# Reviewing a helical minibinder against an Ignavibacteriales nucleotidyltransferase

The surface this binder covers on its target, a nucleotidyltransferase from Ignavibacteriales, is formed mainly by two helices, one near each end of the target sequence. It presents a strip of leucine, valine and tyrosine side chains bordered by glutamates, lysines and small polar residues. The 68-residue binder lays two helices of its own across it.

Target sequence: MKKELEYSIKKFEAACLRLTEGVNSVKDDLDKDGVIQRFEFTFELLWKTVKLYLEERGILCKSPKDCLQQAFKYGMISDEQVYLNMLNDRNRTSHLYDQSTSEEIYTNIKSNYVEAISYLLVKIKTD

Starting binder sequence: SHETDEERKASLRRIRAFLRVLLRNARAELSAVLKSDDDSPEYARKIARLEGQIRSLEQILRHIRAHL

Modelled complex:
């Protein structure tokens, strides 16, 4: 395993643990905003780690969407749609943002994304 | 540098700990929803989401166990 990939996995793991800690300790709307922010950061590390992981295996991808689609084709992830939904929600946090959208994204993180992110991390570490 | 088997297992145990909390919370929430005896479509959707989340978390935890 190349040093760059190894470092990326360590950063991704740290972000994932902070995200799960945040989800498990939410008490109010400020906490939910913190979870969304941790999700944004964790998702950036997720797709960049996927990129490096696939590159080491001879598969090139250049965008978040392309990298997630290649990860599915390679068998790294089994539910492509959940990860594409993450990308969509990540993009929604970057530009326009209101309370109902914030609540929807938080609910998606809590009920779907945190376990999918955690599974990908586990998959990489048990490869 | 490369991760030792002990470092990898320690990492998996930390992930397991956080996922166990998530699972416990999802199970408690499902139990509370079921006790409310509400037949609304909103409650039915919430039950389905919680059941799906619990199944997913259980699968991940089984995978971790197989590698410890």
């Amino acid at each position: 395993m190349k040093k760059e990939l190894e470092y990326s996995i360590k950063k991704f793991e740290a972000a994932c643990l902070r995200l799960t800690e945040g989800v498990n300790s939410v008490k109010d709307d400020l906490d939910k905003d913190g979870v969304i922010q941790r999700f944004e950061f964790t998702f950036e590390l997720l797709w960049k780690t996927v990129k490096l992981y696939l590159e080491e295996r001879g598969i090139l991808c250049k965008s978040p969407k392309d990298c997630l689609q290649q990860a599915f084709k390679y068998g790294m992830i089994s539910d492509e749609q959940v990860y594409l939904n993450m990308l969509n929600d990540r993009n929604r946090t970057s530009h326009l943002y209101d309370q109902s959208t914030s609540e929807e994204i938080y609910t998606n993180i809590k009920s779907n994304y945190v376990e999918a992110i955690s599974y990908l991390l586990v998959k990489i570490k048990t490869d | 540098s490369h991760e030792t088997d002990e470092e990898r297992k320690a990492s998996l145990r930390r992930i397991r700990a956080f996922l166990r909390v998530l699972l416990r919370n999802a199970r408690a929430e499902l139990s509370a929803v079921l006790k409310s005896d509400d037949d609304s479509p909103e409650y039915a959707r919430k039950i389905a989401r919680l059941e799906g989340q619990i199944r997913s978390l259980e699968q991940i935890l089984r995978h971790i166990r197989a590698h410890l």

All structures here are predictions, and every outcome is computed from their interfaces rather than measured. Each trial mutates the running best and is compared with it, and only mutations that improve on it are carried forward. Mutated positions always belong to the binder.

## Trial 1: Glu3 to Asp and Ile15 to Met

With Glu3 changed to Asp and Ile15 to Met, predicted affinity is about the same. Asp3, in the binder's opening loop, keeps the salt bridge to target Lys125 and no longer sits near the like-charged target Glu13. On the first helix, Met15 retains isoleucine's contacts with target Leu121 and Val122 and also reaches Ser118. Both mutations preserve the original chemistry, which may explain the even result. The starting design remains the running best.

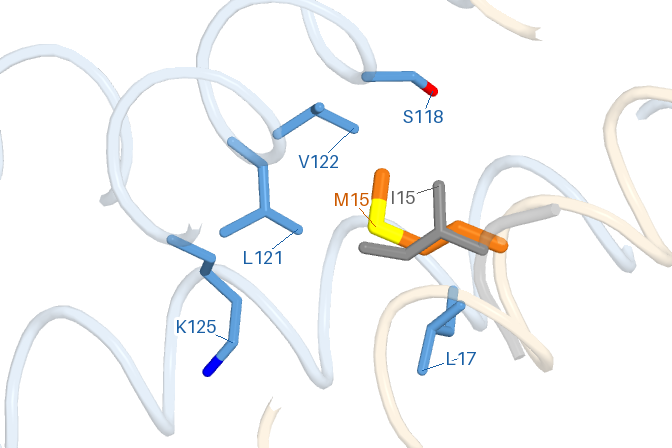
Ile15 to Met beside target Ser118, Leu121 and Val122, with the old side chain gray, the new one orange and target residues blue. The close-ups each come from a single predicted structure, whose polar contacts are dashed; some don't hold up in repeat predictions, and the text doesn't count them.

## Trial 2: His63 to Leu

Replacing His63 with Leu leaves predicted affinity essentially unchanged. On the second helix, histidine rests against target Tyr119 and Val122 and hydrogen bonds to Thr126. Leucine cannot make that bond and lies against target Val122 and Lys123 instead. Elsewhere, binder Leu12 and Ile15 lose touch with target Val122, while binder Ser56 meets target Glu115 and binder Ser11 trades packing for a hydrogen bond at target Lys125. Gains and losses seem to cancel, and His63 stays.

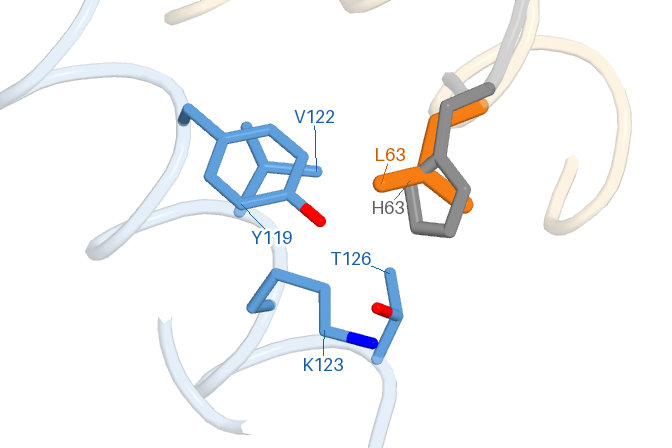
His63 to Leu, shown with target Tyr119, Val122, Lys123 and Thr126.

## Trial 3: Arg8 to His and Leu19 to Arg

Changing Arg8 to His and Leu19 to Arg makes the binder much less likely to bind, by the model. No reliable complex is predicted, so the new contacts are unknown. Arg8 only grazes target Lys125 and Thr126, whereas Leu19 sits against target Ser118 in the middle of the interface. Burying a long, charged side chain there is the more plausible problem, although this trial cannot separate the two mutations.

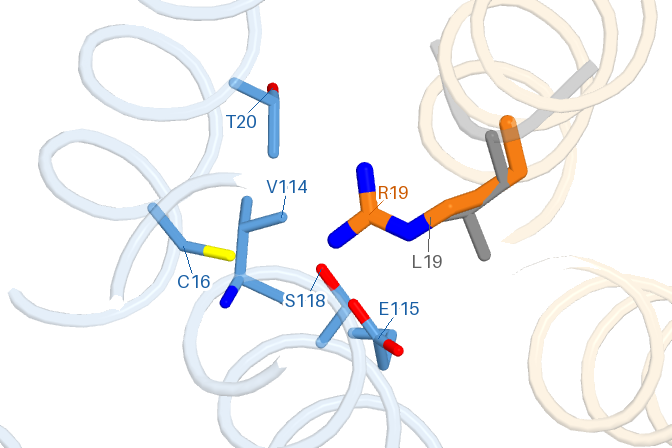
Leu19 to Arg, with the variant overlaid on the earlier design's pose, near target Thr20, Val114, Glu115 and Ser118.

## Trial 4: Gln59 to Lys and Ile60 to Val

When Gln59 becomes Lys and Ile60 becomes Val, predicted affinity increases sharply. Both sit on the second helix. Gln59 has no consistent target contact, but Lys59 lies against target Tyr119, whose ring suits lysine's long hydrocarbon stem. The smaller Val60 keeps target Tyr119 and exchanges Glu115 for Ser118.

Other contacts shift too. Binder Ile15 reaches target Leu17, and binder Arg49 reaches target Thr107. Binder Leu22 gives up packing against target Asn24 and Val114 for a backbone hydrogen bond with Asn24, and binder Ser11 stops packing against target Lys125. The helices may be settling into a better fit, but neither mutation can be credited alone. Both enter the running best.

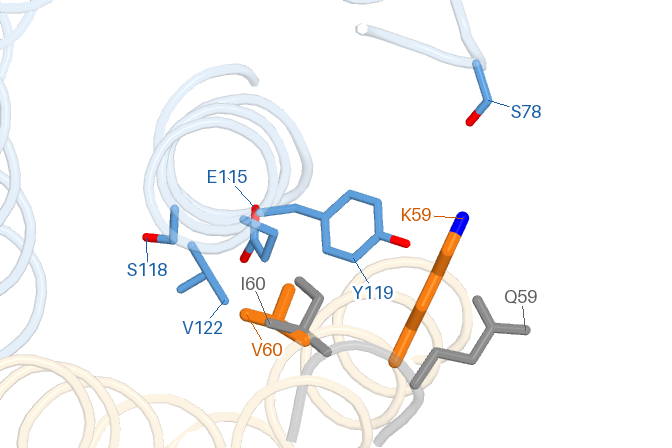
Gln59 to Lys and Ile60 to Val, with target Glu115, Ser118, Tyr119 and Val122.

## Trial 5: Ser56 to Asn

Mutating Ser56 to Asn makes the modelled interaction much stronger. This second-helix position touches target Glu115 both before and after, so the contacts alone do not explain the gain. Asparagine is larger and still polar, and may fill the space beside the glutamate better while remaining compatible with its charge. Asn56 is carried forward.

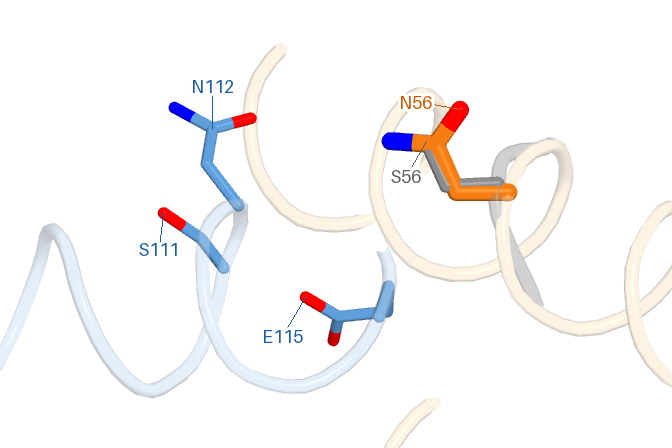
Ser56 to Asn, next to target Ser111, Asn112 and Glu115.

## Trial 6: Glu51 to Arg

With Arg in place of Glu51, predicted affinity is higher. Neither side chain makes a lasting contact with the target from this site on the second helix. Reversing the charge might alter long-range electrostatics or stabilize the binder's own fold, but the interface offers no direct explanation. Arg51 joins the running best.

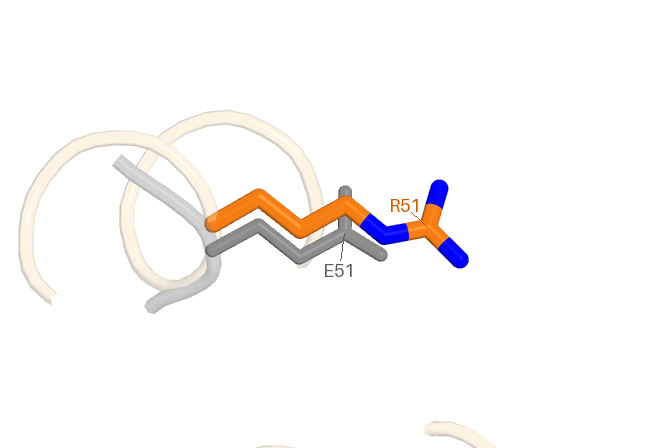
Glu51 to Arg, with no target residue near enough to be drawn.

## Trial 7: His63 to Leu

On the updated running best, changing His63 to Leu makes no real difference to predicted affinity. Leucine now keeps both target Tyr119 and Val122 and adds Lys123, while again giving up the hydrogen bond to Thr126. Nonpolar packing appears able to stand in for that bond. His63 is retained.

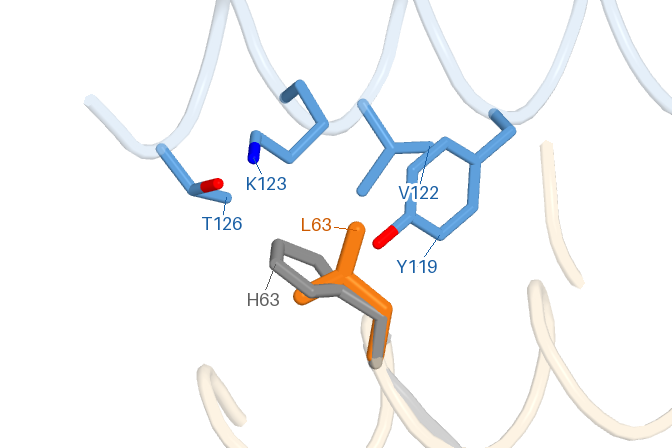
His63 to Leu among target Tyr119, Val122, Lys123 and Thr126.

## Trial 8: Arg8 to Met and Leu19 to Tyr

Predicted affinity is far lower with Arg8 changed to Met and Leu19 to Tyr. The model cannot place this binder with confidence. Arg8 has little contact to lose, while a rigid aromatic ring may be too large for the space Leu19 occupies against target Ser118. As in trial 3, suspicion falls on position 19, though position 8 changes with it.

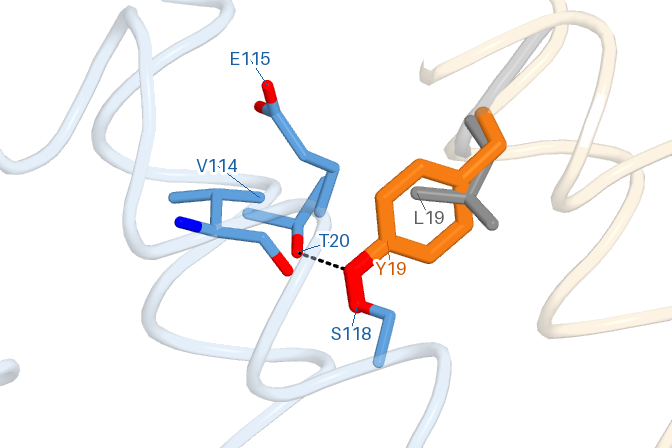
Leu19 to Tyr, shown with target Thr20, Val114, Glu115 and Ser118.

## Trial 9: His63 to Leu and His67 to Asn

The modelled interaction holds steady when His63 becomes Leu and His67 becomes Asn. Leu63 again lies against target Tyr119, Val122 and Lys123 without the bond to Thr126. At the end of the second helix, Asn67 touches target Thr126 just as histidine does. This edge of the interface seems not to need either histidine, but neither mutation is adopted.

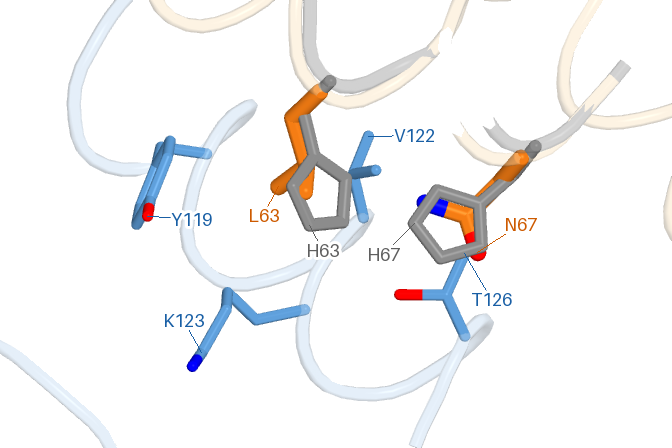
His63 to Leu and His67 to Asn, with target Tyr119, Val122, Lys123 and Thr126.

## Trial 10: Arg8 to Met and Phe18 to Leu

Changing Arg8 to Met and Phe18 to Leu leaves the binder about as likely to bind, by the model. Met8 settles against target Thr126, which arginine only brushes. On the first helix, Leu18 keeps phenylalanine's contacts with target Leu17, Thr20 and Glu21 and the backbone hydrogen bond with Asn24, so an aromatic ring appears unnecessary. Binder Leu22 regains target Val114, and binder Gln53 stops packing against target Glu115. The running best is unchanged, but the tolerance of Met8 here points further to Tyr19 as the problem in trial 8.

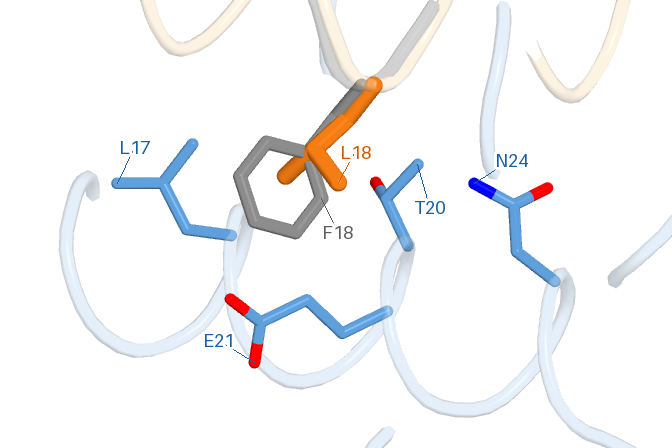
Phe18 to Leu against target Leu17, Thr20, Glu21 and Asn24.

## Trial 11: Glu3 to Gln and Phe18 to Leu

With Glu3 changed to Gln and Phe18 to Leu, predicted affinity stays level. Leu18 again reproduces the contacts of phenylalanine. Neutral Gln3 loses the salt bridge to target Lys125 but also removes the like-charge approach to target Glu13. Those effects may offset each other, or this loop may simply contribute little. Neither mutation is kept.

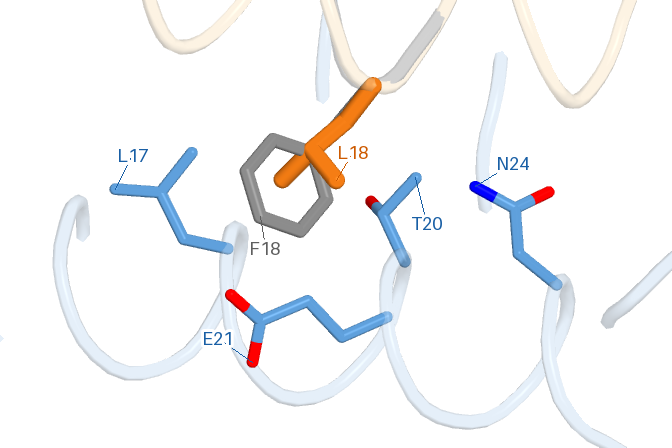
Phe18 to Leu, with target Leu17, Thr20, Glu21 and Asn24 alongside.

## Trial 12: Glu29 to Tyr and Leu57 to Met

Mutating Glu29 to Tyr and Leu57 to Met makes the modelled interaction much weaker. Glu29, on the first helix, forms a salt bridge with target Lys110, and tyrosine finds no stable contact to replace it. Met57, on the second helix, touches target Glu115 as leucine does. Binder Leu22 picks up target Val114, but the hydrogen bonds from binder Ser11 to target Lys125 and from binder Leu22 to target Asn24 disappear, as does binder Ile15's contact with target Leu17. The lost salt bridge is a likely cause, although Met57 could also disturb the fit.

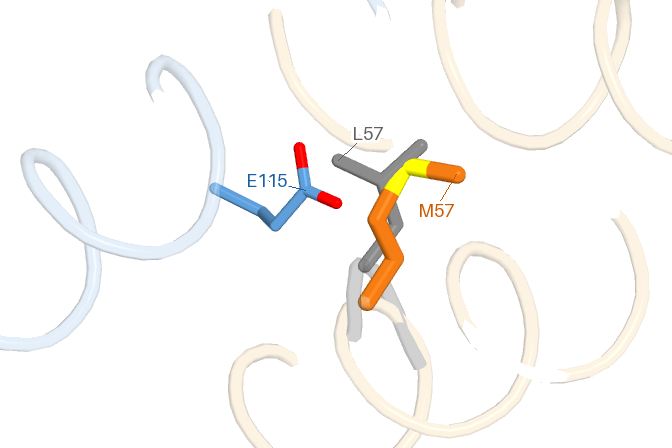
Leu57 to Met beside target Glu115.

## Trial 13: His67 to Asn

On its own, His67 to Asn has no appreciable effect on predicted affinity. Either side chain rests against target Thr126. In agreement with trial 9, a smaller polar residue seems sufficient at this helix end. His67 stays.

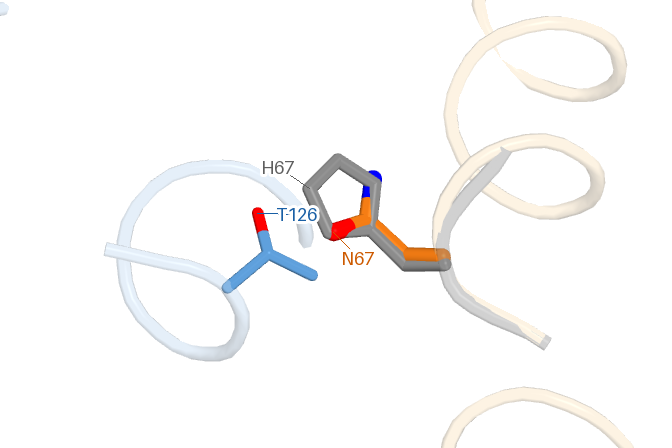
His67 to Asn next to target Thr126.

## Trial 14: Asn25 to Asp

Predicted affinity is much the same after Asn25 is changed to Asp. Asparagine, on the first helix, only skims target Asn24, and aspartate has no persistent contact. Binder Ile15 also loses target Leu17, and binder Leu22 loses its backbone hydrogen bond with target Asn24. Since these two losses cost little here, they probably do not explain trial 12 by themselves. Asn25 is retained.

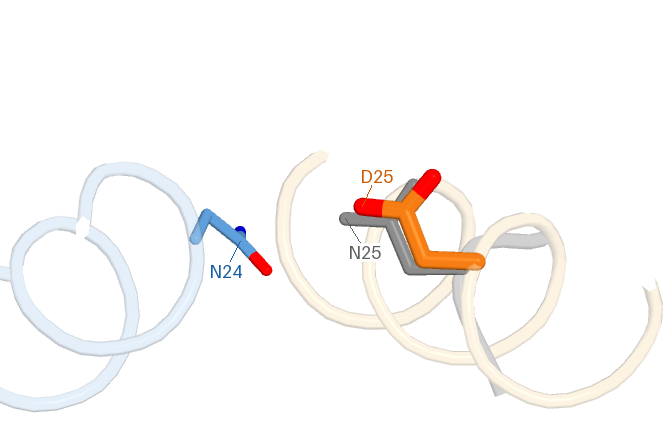
Asn25 to Asp near target Asn24.

## Trial 15: Ser11 to Arg and Arg14 to Leu

With Ser11 changed to Arg and Arg14 to Leu, predicted affinity decreases steeply. The prediction yields no trustworthy binding arrangement. In the running best, Ser11 hydrogen bonds to target Glu13 and Lys125, and Arg14, one helical turn along, forms a salt bridge with the same glutamate. Leucine cannot make that bridge, and arginine at position 11 may crowd the site or repel target Lys125. Either mutation could be responsible.

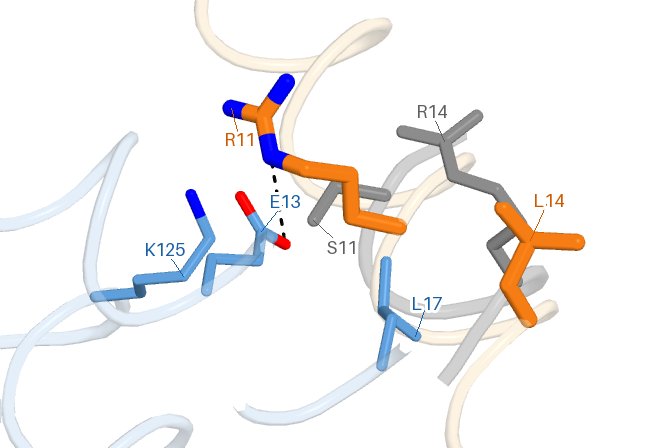
Ser11 to Arg and Arg14 to Leu, with target Glu13, Leu17 and Lys125.

## Trial 16: Gln53 to Asp and His63 to Gln

The binder is far less likely to bind, by the model, when Gln53 becomes Asp and His63 becomes Gln. On the second helix, Gln53 hydrogen bonds to target Glu115 and the backbone of target Lys110, and packs against Ser111 and Glu115. Asp53 loses all of this and puts a negative charge near target Glu115. Gln63 keeps target Val122 and the bond to Thr126 but loses Tyr119.

Binder Glu29's salt bridge and the hydrogen bonds to target Lys125 and Asn24 from binder Ser11 and Leu22 also go. New contacts, from binder His2 and Glu3 to target Glu6 and from binder Arg14 to target Leu17, do not compensate. Because position 63 tolerates leucine, Asp53 is the likelier cause, though it is not tested alone.

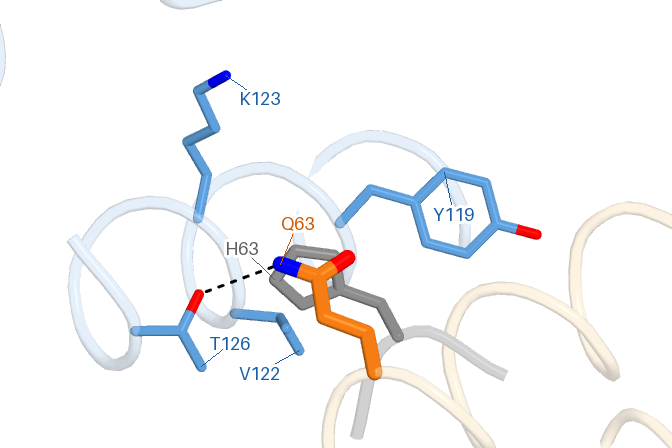
His63 to Gln, shown with target Tyr119, Val122, Lys123 and Thr126.

## Trial 17: Ile15 to Arg and Leu19 to Thr

Changing Ile15 to Arg and Leu19 to Thr greatly lowers predicted affinity. No dependable complex emerges. Ile15 normally nestles among target Leu17, Leu121 and Val122, a nonpolar setting that is poorly suited to arginine. Threonine is shorter and more polar than Leu19 and may leave a gap at target Ser118. Both mutations plausibly damage the core of the interface, and neither is carried forward.

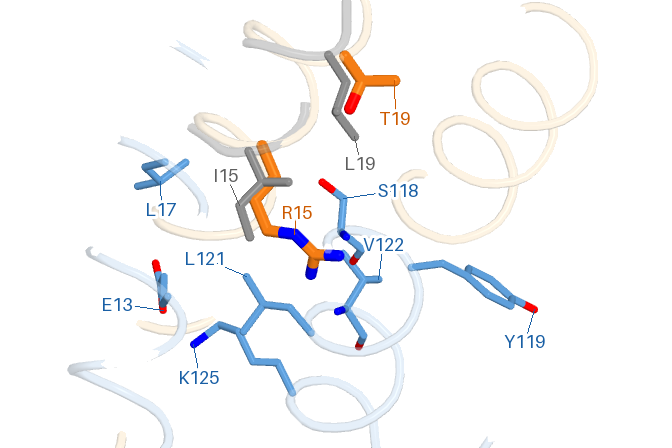
Ile15 to Arg and Leu19 to Thr, with the variant overlaid on the earlier design's pose, near target Leu17, Ser118, Leu121 and Val122.

## The resulting design

The best design overall comes from trial 6 and carries Glu51 to Arg, Ser56 to Asn, Gln59 to Lys and Ile60 to Val, all on the second helix. Its predicted affinity is far higher than that of the starting design, and its interface is modelled with confidence.

Final binder sequence: SHETDEERKASLRRIRAFLRVLLRNARAELSAVLKSDDDSPEYARKIARLRGQIRNLEKVLRHIRAHL

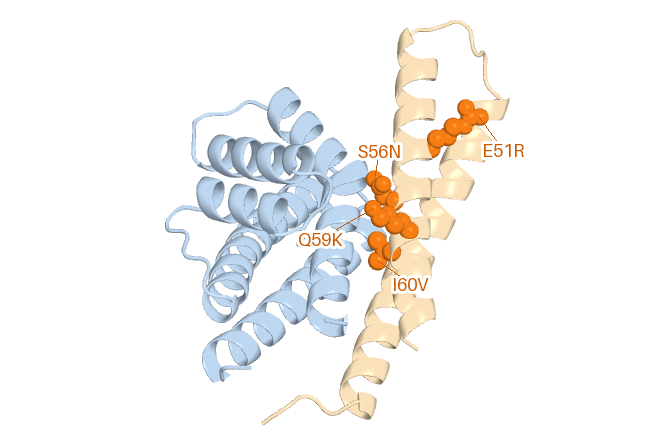
The whole final complex, with the target pale blue, the binder pale orange and the side chains that differ from the start as orange spheres.

## What this target wants from a binder

At the center, the predictions favor medium-sized nonpolar side chains: binder Ile15 against target Leu17, Leu121 and Val122, and binder Leu19 against target Ser118. Methionine appears acceptable at position 15. Every variant that replaces Leu19, whether with Arg, Tyr or Thr, is predicted to bind far more weakly, although each carries a second mutation.

Around that core, the predictions favor matched polar partners. Binder Ser11 and Arg14 engage target Glu13, binder Glu29 pairs with target Lys110, and the neutral amides of binder Gln53 and Asn56 sit beside target Glu115. Asn56 is the largest predicted gain traceable to a single mutation. Binder Lys59 and Val60 are favored as a pair over target Tyr119, and binder Arg51 is favored for reasons the contacts do not reveal.

Binder positions 3, 8, 18, 25, 63 and 67 accept at least some substitutions with little predicted change. The changes to avoid, by these predictions, are those that put charge into the nonpolar core, alter the size of position 19, place an acid next to target Glu115, or strip away the partners of target Glu13 and Lys110.